# Fitting a nanobody to beta-phosphoglucomutase

An aspartate juts from a helix of beta-phosphoglucomutase from Cytophagales, a negative charge among proline, tyrosine, valine and leucine side chains. Our binder, a 116-residue nanobody, is modelled against this patch. All structures and binding effects here come from computer prediction, and none has been measured at the bench.

Target: MMVYKLRYNMPIAAVLLDMDGVVVDNLPYHVDAWLLFCEQHGIPLTREIFYKELNGMNSKDTFEWFYQREMSAEEVAHLEEKKELIYRNFYADHRKAAPGLVTFLETLQKEGIPCALATSAGKGNIDFIVDGLGIRSFFKAIVGGGEVKKGKPDPEIYLKAAQILGVDPAQCWVVEDSLQGVQAGLSAGMQVVGMTTSHTAAELSHTQIQVPHFVDLFDLIHAK

Starting nanobody: QVQLVESGGGLVQPRGSLRLSCAASGFTDPIGIFSWYRQAPGKEREMVSTILLLSGSINYSDSVKGRFTISRDNAKNTVYLHMNSLKPEDTAVYYCNAKTLKISPWGQGTQVTVSS

Modelled complex:
């Protein structure tokens, strides 16, 4: 019964989407960017180590893991820009919405359910994805990493998105793929859908529902 | 000078197999992505398969999934496309693309013809 809180007759005031691993299934391109960045900077990293130690980690923690020291926001921002330029370069011609995303967004729009994007990404990556896919008009609010003081797992980003939409957090659904993002949604008092693009369903078992893409999520919302 | 040379195309019967090769030379920057594309007469160029060389991720178009396999020989800087269960619809010029941070050159293509 609790698994079906997303059913048609359940009140949903808003849906809040993470971007990376949710709107786009782009983890391999971020992994490629990290591996190439590390090669260029003399940092030994393999894809096996990345998935074991770094998957789902924010950029500041990732750079501090690489360099084994605390790093200033300015130094992290500089290195992050180099890595994100690699990512955007390689992903540009391969940008693709997650399966079922556009149909899901159209359905929310037709049913009058506002949707927000809430992402740790900076403006450059937000514009790159949202304008590249032509989906900007579906989002009543877009909250990026630069618009909050504390990143995920802090609930600030999801609470800010709900505030902009003018909705009660308890009536919001979050779609997330990362452990830190799931914790941010739960700490915001929201219901969370785990998308299994970067973590397994078992790793996301603390979410209300686990799905691999929006096609399966859409079916669950309309289940009878 | 940067070169991508495709080979291995030819005429084949339906349900036959071919192995295409793309040899890369002259690159001064690391190649991050190799892709195979194809273009049938009167149609747009379409992605067939992509390999992200560092992460190891591989993607196939739905039309070839389960029939085609992409692979790479890192020592030779060569990418392969092993095509099985070929159909007349697979008839096209097949192009290799390699992408670095700075450039994304194309090969000249190799013709694959599957008799009807």
């Amino acid at each position: 019964m609790m698994v079906y809180k997303l059913r048609y007759n359940m009140p949903i005031a808003a849906v809040l989407l993470d971007m990376d691993g949710v709107v786009v299934d782009n983890l391999p391109y971020h992994v490629d960017a990290w591996l190439l960045f590390c090669e260029q900077h003399g940092i030994p990293l393999t894809r096996e180590i990345f998935y074991k130690e770094l998957n789902g980690m924010n950029s500041k923690d990732t750079f501090e893991w690489f360099y084994q020291r605390e790093m200033s926001a300015e130094e992290v921002a500089h290195l992050e820009e180099k890595k994100e330029l690699i990512y955007r370069n390689f992903y540009a011609d391969h940008r693709k919405a997650a399966p079922g995303l556009v149909t899901f967004l159209e359905t929310l729009q037709k049913e009058g359910i506002p949707c927000a994007l809430a992402t740790s990404a900076g403006k450059g990556n937000i514009d790159f994805i949202v304008d590249g896919l032509g989906i900007r008009s579906f989002f009543k609010a877009i909250v990026g990493g630069g618009e909050v003081k504390k990143g995920k797992p802090d609930p600030e980003i999801y609470l800010k998105a709900a505030q902009i939409l003018g909705v009660d957090p308890a009536q919001c659904w979050v779609v997330e793929d990362s452990l830190q993002g799931v914790q941010a949604g739960l700490s915001a008092g929201m219901q969370v859908v785990g998308m299994t693009t970067s973590h397994t369903a078992a790793e996301l078992s603390h979410t209300q529902i686990q799905v691999p893409h929006f096609v399966d999520l859409f079916d669950l919302i309309h289940a009878k | 000078q940067v070169q991508l040379v495709e080979s291995g195309g030819g005429l084949v019967q339906p349900r036959g197999s071919l192995r295409l090769s793309c040899a890369a030379s002259g690159f001064t920057d690391p190649i991050g992505i190799f892709s195979w594309y194809r273009q049938a007469p009167g149609k747009e160029r379409e992605m067939v398969s992509t390999i992200l060389l560092l992460s190891g991720s591989i993607n196939y178009s739905d039309s070839v999934k389960g029939r085609f396999t992409i692979s790479r020989d890192n020592a030779k800087n060569t990418v392969y496309l092993h095509m099985n269960s070929l159909k007349p619809e697979d008839t096209a010029v097949y192009y290799c693309n390699a992408k670095t941070l700075k450039i994304s050159p194309w090969g000249q293509g190799t013709q694959v013809t599957v008799s009807s």

Numbering runs sequentially along each chain, without an antibody scheme. The aspartate is target D32, and the site extends to a second helix carrying N89 and F90, then a loop with D93 and H94. The nanobody's CDR2 loop covers D32, CDR1 lies against F90 and H94, and CDR3 reaches N89. Each trial mutates the best design so far, called the template, and is compared with it.

## Trial 1: K99Y

Binder K99, in CDR3, forms a salt bridge with target D93, hydrogen-bonds to the backbone of N89 and touches F90. With tyrosine here, predicted binding is far weaker, and the complex cannot be placed reliably. A rigid, neutral ring is probably a poor substitute for a flexible, positive chain beside an acid.

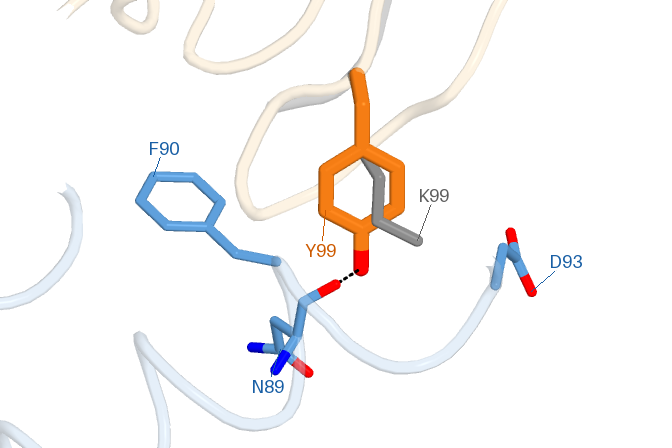
K99Y beside target N89, F90 and D93, with the old side chain gray, the new one orange and target residues blue. Only one of the repeated predictions is pictured each time, with dashes for its possible hydrogen bonds; the text follows the consensus of the predictions, so the two can differ.

## Trial 2: P30M/S55I

Binder P30, in CDR1, only grazes target L36. S55, in CDR2, touches target V31 and hydrogen-bonds to D32 through both backbone and side chain. The double mutant ranks far lower, with no dependable binding geometry. Isoleucine has no hydroxyl to offer the aspartate, a plausible cause, though the methionine may contribute.

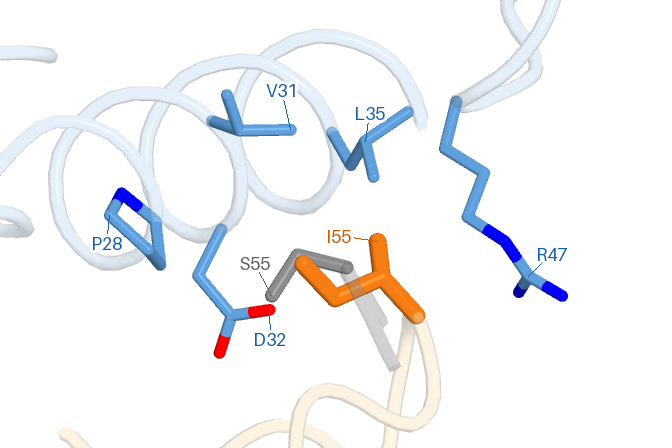
S55I laid onto the template's pose, near target V31, D32 and R47.

## Trial 3: S55T

Threonine keeps the hydroxyl that binder S55 presents to target D32 and adds a methyl group. This is expected to reduce affinity sharply, and the pose becomes uncertain. A hydroxyl alone is evidently not enough: the branched side chain may crowd the site or distort the CDR2 turn.

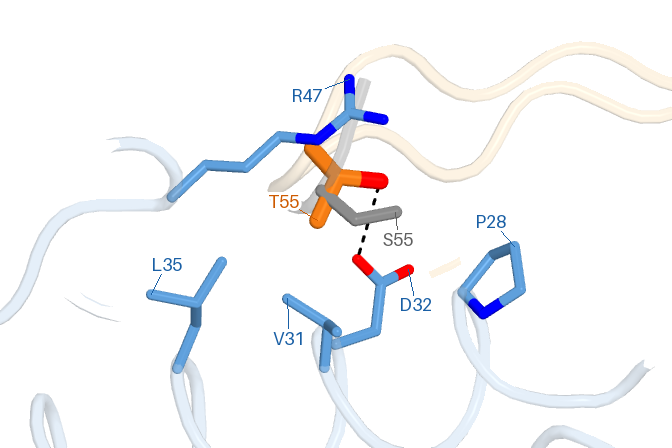
S55T with target P28, V31, D32 and L35.

## Trial 4: I33V/L52K

Binder I33 rests against target F90 and H94, while L52 nestles among target P28, Y29 and D32. Predicted binding is much weaker for the pair, which finds no convincing orientation. Valine shortens one hydrophobic contact and lysine brings charge into another, so either could be responsible.

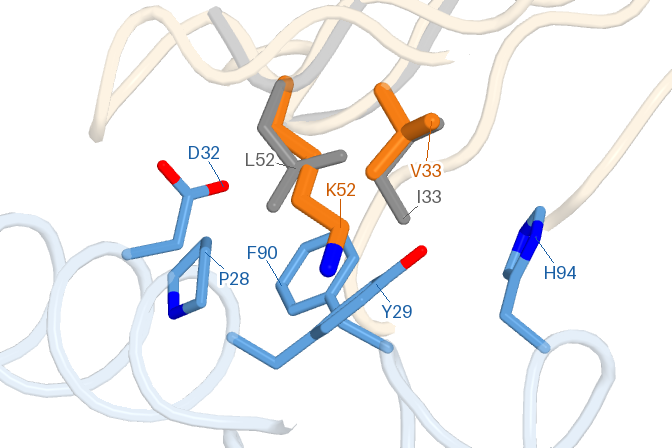
I33V/L52K laid onto the template's pose, with target P28, Y29, D32, F90 and H94.

## Trial 5: L101R

Binder L101, in CDR3, touches target L36, I86, N89 and F90, and its backbone hydrogen-bonds to N89. The arginine variant ranks about level with the template and is not kept.

R101 lies against target Q40 and I86. Binder N59 and T100 gain hydrogen bonds to target Y29 and N89, while S55 and K99 lose bonds to D32 and N89. These gains and losses may roughly cancel.

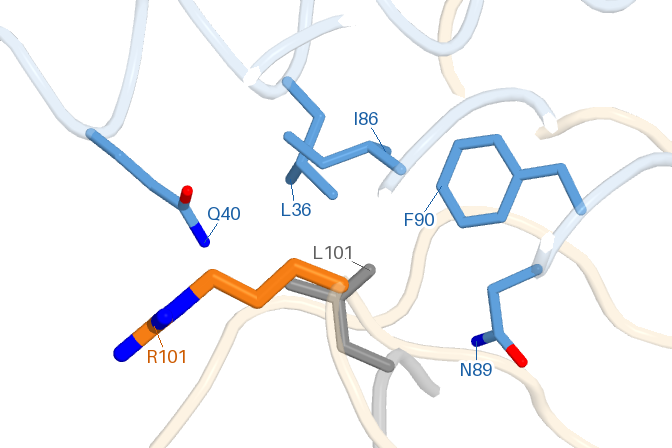
L101R among target L36, Q40, I86, N89 and F90.

## Trial 6: P30R

Binder P30, with its glancing contact to target L36, now becomes arginine. The mutation is expected to enhance affinity greatly, and this design becomes the template.

R30 leans on target L36 and forms a salt bridge with E39, although binder K99 loses its bond to the N89 backbone. A long, positive side chain suits a leucine with an acid beyond it. Removing proline may also help by freeing the CDR1 backbone.

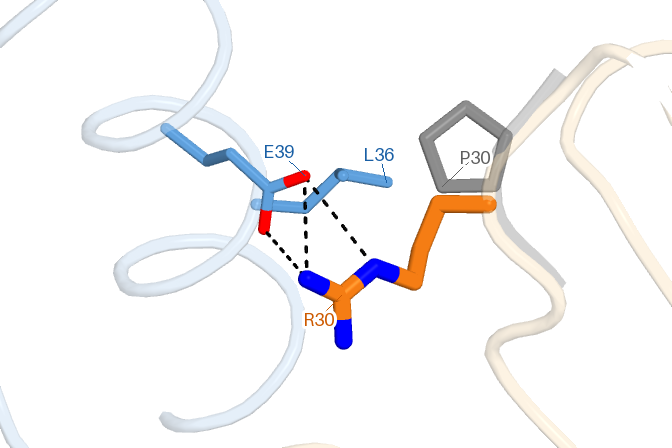
P30R next to target L36 and E39.

## Trial 7: R30Q/S55Q

Glutamine replaces both binder R30, which pairs with target E39, and S55, which bonds to target D32. The variant ranks far lower, and its placement is unreliable. The salt bridge is no longer possible, but the earlier threonine result suggests that extra bulk at 55 could be enough to explain the drop.

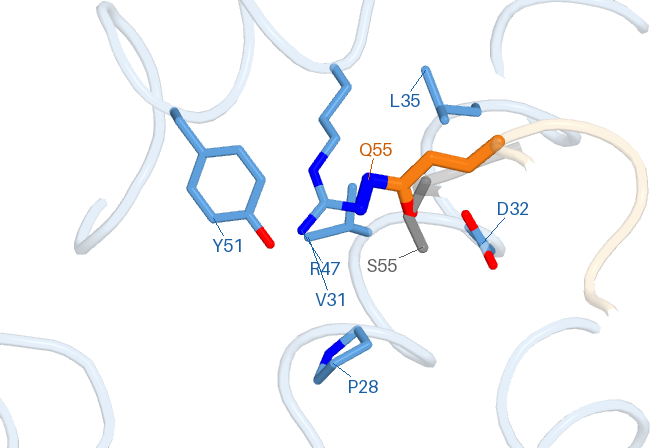
S55Q near target V31, D32, L35, R47 and Y51.

## Trial 8: L52Y

Binder L52 fills the space between target P28, Y29 and D32. Tyrosine in its place makes predicted binding much weaker and leaves no trustworthy pose. The space probably fits leucine too closely to accept an aromatic ring.

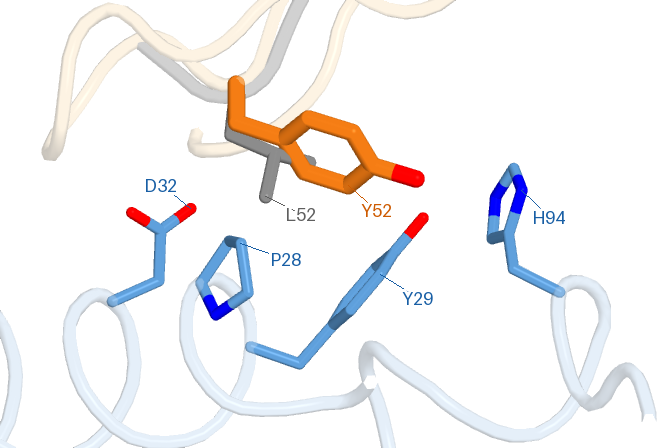
L52Y laid onto the template's pose, facing target P28, Y29, D32 and H94.

## Trial 9: L54T/S55F

Binder L54 lies across target D32, L35 and L36, next to S55 and its hydrogen bonds to D32. Together, the mutations are expected to reduce affinity steeply, and the modelled complex is doubtful. Threonine offers less hydrophobic surface, and phenylalanine puts a large ring where a small hydroxyl was. Their effects cannot be separated.

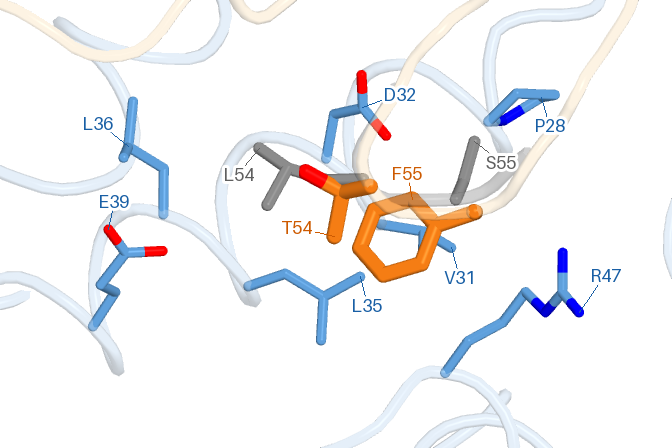
L54T/S55F laid onto the template's pose, along target V31, D32, L35 and L36.

## Trial 10: G32L

Binder G32, in CDR1, has no side chain and only brushes target D32 and F90. With leucine, predicted binding is far stronger, so the template now carries R30 and L32.

The leucine settles against target F90, probably filling a gap beside the ring. Elsewhere, binder S55 trades target V31 for R47, T50 touches H94, K99 regains its bond to the N89 backbone, and L101 loses contact with I86.

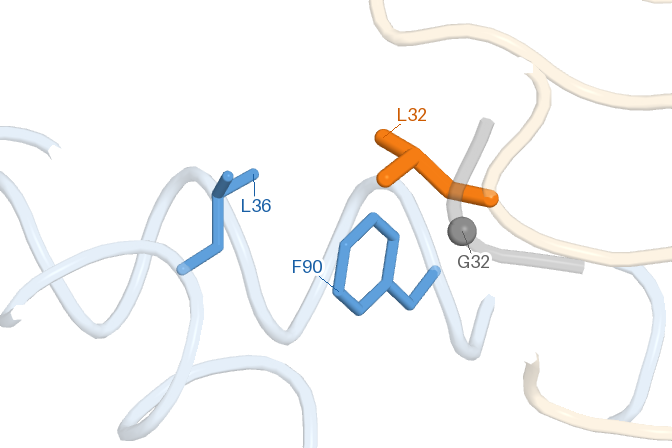
G32L beside target L36 and F90.

## Trial 11: R30G

Glycine removes the side chain through which binder R30 pairs with target E39. The design ranks lower, and arginine stays. G30 makes no lasting contact with the target, though binder L32 now reaches target L36. The cost could come from the missing side chain, a floppier loop, or both.

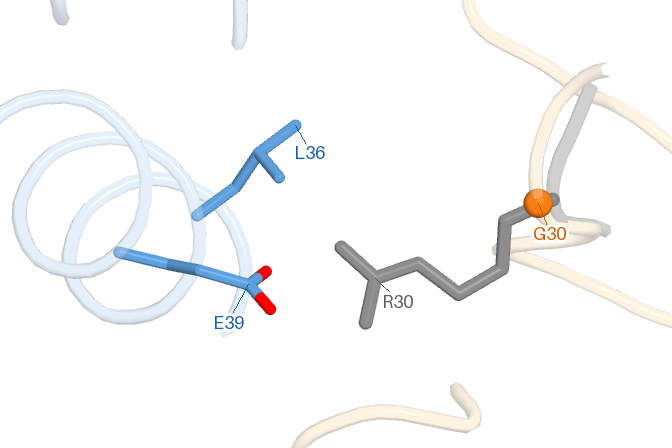
R30G with target L36 and E39.

## Trial 12: L54Y

Binder L54 covers target D32, L35 and L36, and bonds to D32 through its backbone. Tyrosine here is expected to reduce affinity substantially.

Yet Y54 keeps those contacts and adds a hydrogen bond to target E39. Binder L32 gains target L36, while S55 loses R47. The contacts do not explain so large a drop, and an extra hydrogen bond is clearly no guarantee of a better design.

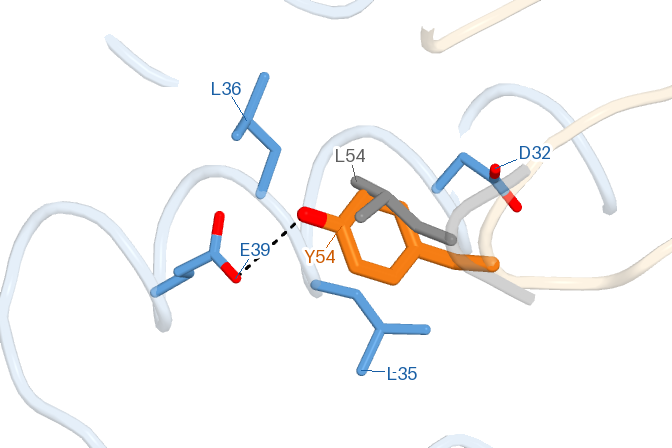
L54Y over target D32, L35, L36 and E39.

## Trial 13: L32Y/K102D

Binder L32 sits against target F90, whereas K102, in CDR3, has no stable partner on the target. The pair ranks higher, and both mutations join R30 in the template.

Y32 spans target L36 and F90, while D102 makes no lasting contact. Binder I33 takes over from T50 at H94, and K99 shifts its hydrogen bond from the backbone of N89 to the side chain. The broader ring is an appealing explanation, but the charge reversal at 102 could matter too.

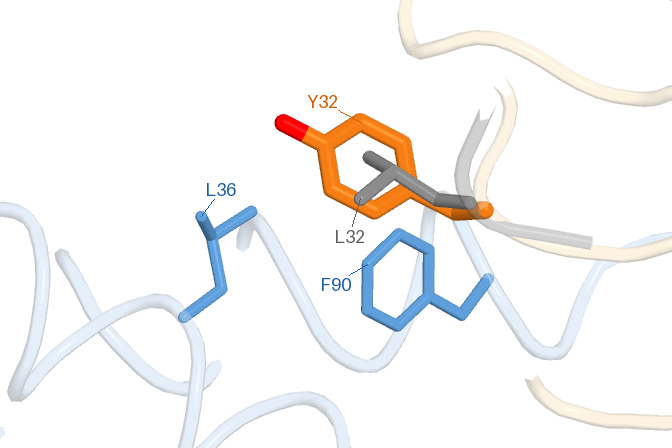
L32Y alongside target L36 and F90.

## Trial 14: Y32D/S55N

Binder Y32 bridges target L36 and F90, and S55 bonds to target D32 while touching R47. Predicted binding is far weaker after the two mutations, with no credible arrangement of the complex. A carboxylate likely suits the hydrophobic patch badly, and asparagine may be too large for position 55.

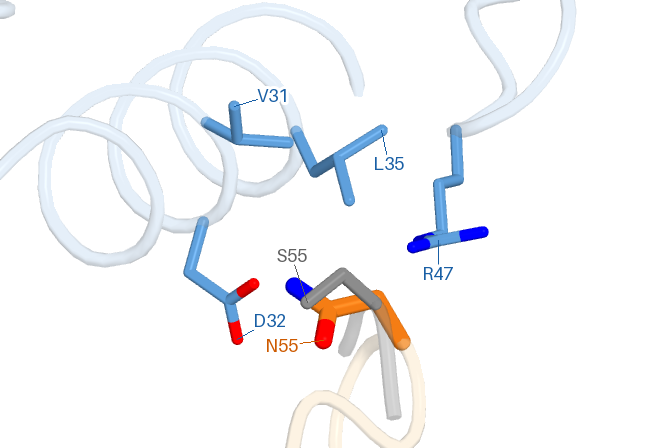
S55N laid onto the template's pose, near target V31, D32, L35 and R47.

## Trial 15: L52V/S55D

Both of these CDR2 residues meet target D32, with binder L52 also touching P28 and Y29, and S55 touching R47. The variant ranks much lower and cannot be positioned with confidence. Valine may leave a cavity, and the new aspartate may repel target D32 despite the nearby arginine.

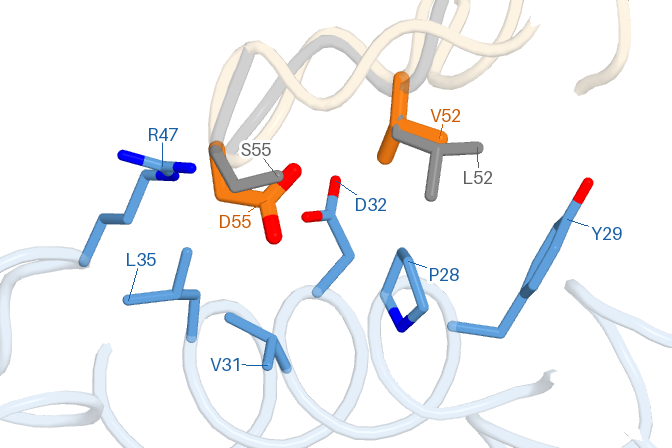
L52V/S55D laid onto the template's pose, with target P28, Y29, D32 and R47.

## Trial 16: R30T

Threonine replaces binder R30, the salt-bridge partner of target E39. Predicted binding is essentially unchanged, and the template keeps arginine.

T30 has no persistent target contact, so the salt bridge appears dispensable in this template. Proline and glycine, which both did worse than arginine in earlier templates, have unusual backbone preferences. Position 30 may therefore matter largely through the shape of CDR1.

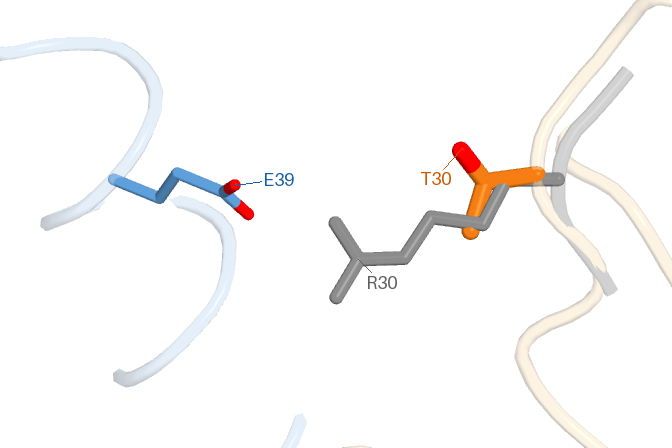
R30T opposite target E39.

## Trial 17: L52F/L53I

Binder L52 contacts target P28, Y29 and D32, while L53 only skims D32. The combination is expected to reduce affinity markedly.

F52 and I53 keep the same partners, but binder L54 loses its close fit against target D32, and I33 loses H94. K99 returns to the N89 backbone, touches F90 and forms a salt bridge with D93. As with tyrosine, a ring at 52 may crowd CDR2, although I53 could share the blame.

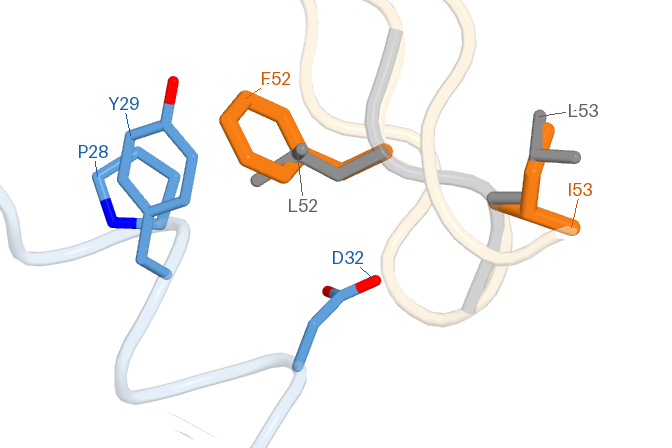
L52F/L53I against target P28, Y29 and D32.

## Trial 18: L101F

In this template, binder L101 holds target N89 through a backbone hydrogen bond. Phenylalanine ranks about the same, so leucine stays. F101 keeps the bond and lies against target I86 and N89, while binder L54 picks up F90. Together with the arginine result, this suggests a position that tolerates quite different large side chains.

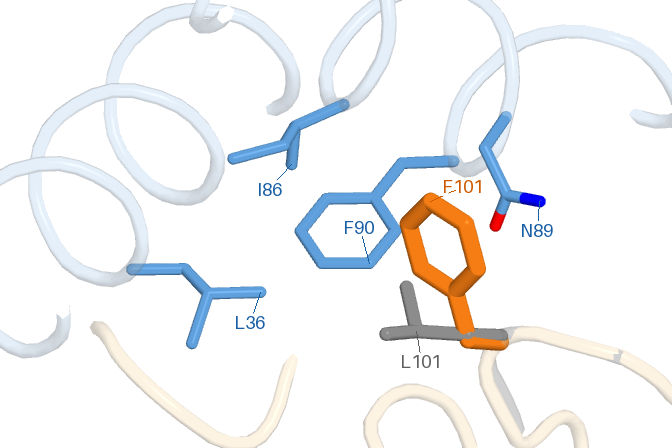
L101F among target L36, I86, N89 and F90.

## What this target wants

The best design comes from trial 13 and carries P30R/G32Y/K102D relative to the start. It ranks far higher than the starting nanobody, and its interface is modelled with confidence.

Final nanobody: QVQLVESGGGLVQPRGSLRLSCAASGFTDRIYIFSWYRQAPGKEREMVSTILLLSGSINYSDSVKGRFTISRDNAKNTVYLHMNSLKPEDTAVYYCNAKTLDISPWGQGTQVTVSS

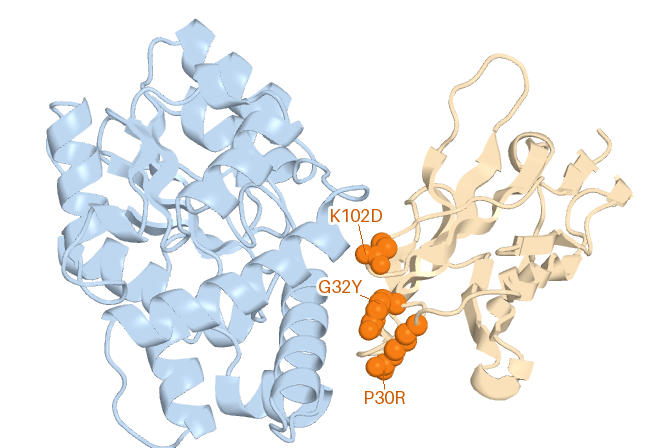
The final complex, with the target pale blue, the binder pale orange and the side chains that differ from the start as orange spheres.

The predictions favor leaving CDR2 intact around target D32: leucine at 52 against P28 and Y29, leucine at 54 over L35 and L36, and a small serine at 55 bonding to the aspartate. Every variant that changes one of these ranks far lower, though many carry a second mutation. Aromatic rings at 52 or 54 and even modest bulk at 55 are best avoided.

In CDR1, the predictions favor a large hydrophobic or aromatic side chain at binder position 32 to cover target F90 and L36, with I33 retained against F90 and H94. Position 30 does well with arginine facing target E39, about as well with threonine, and less well with proline or glycine.

In CDR3, they favor lysine over tyrosine at 99, beside target N89 and D93. Position 101 accepts leucine, arginine or phenylalanine, and D102 is carried along without separate evidence of benefit. Overall, the modelled target rewards filling the space beside F90 while preserving the close fit around its aspartate.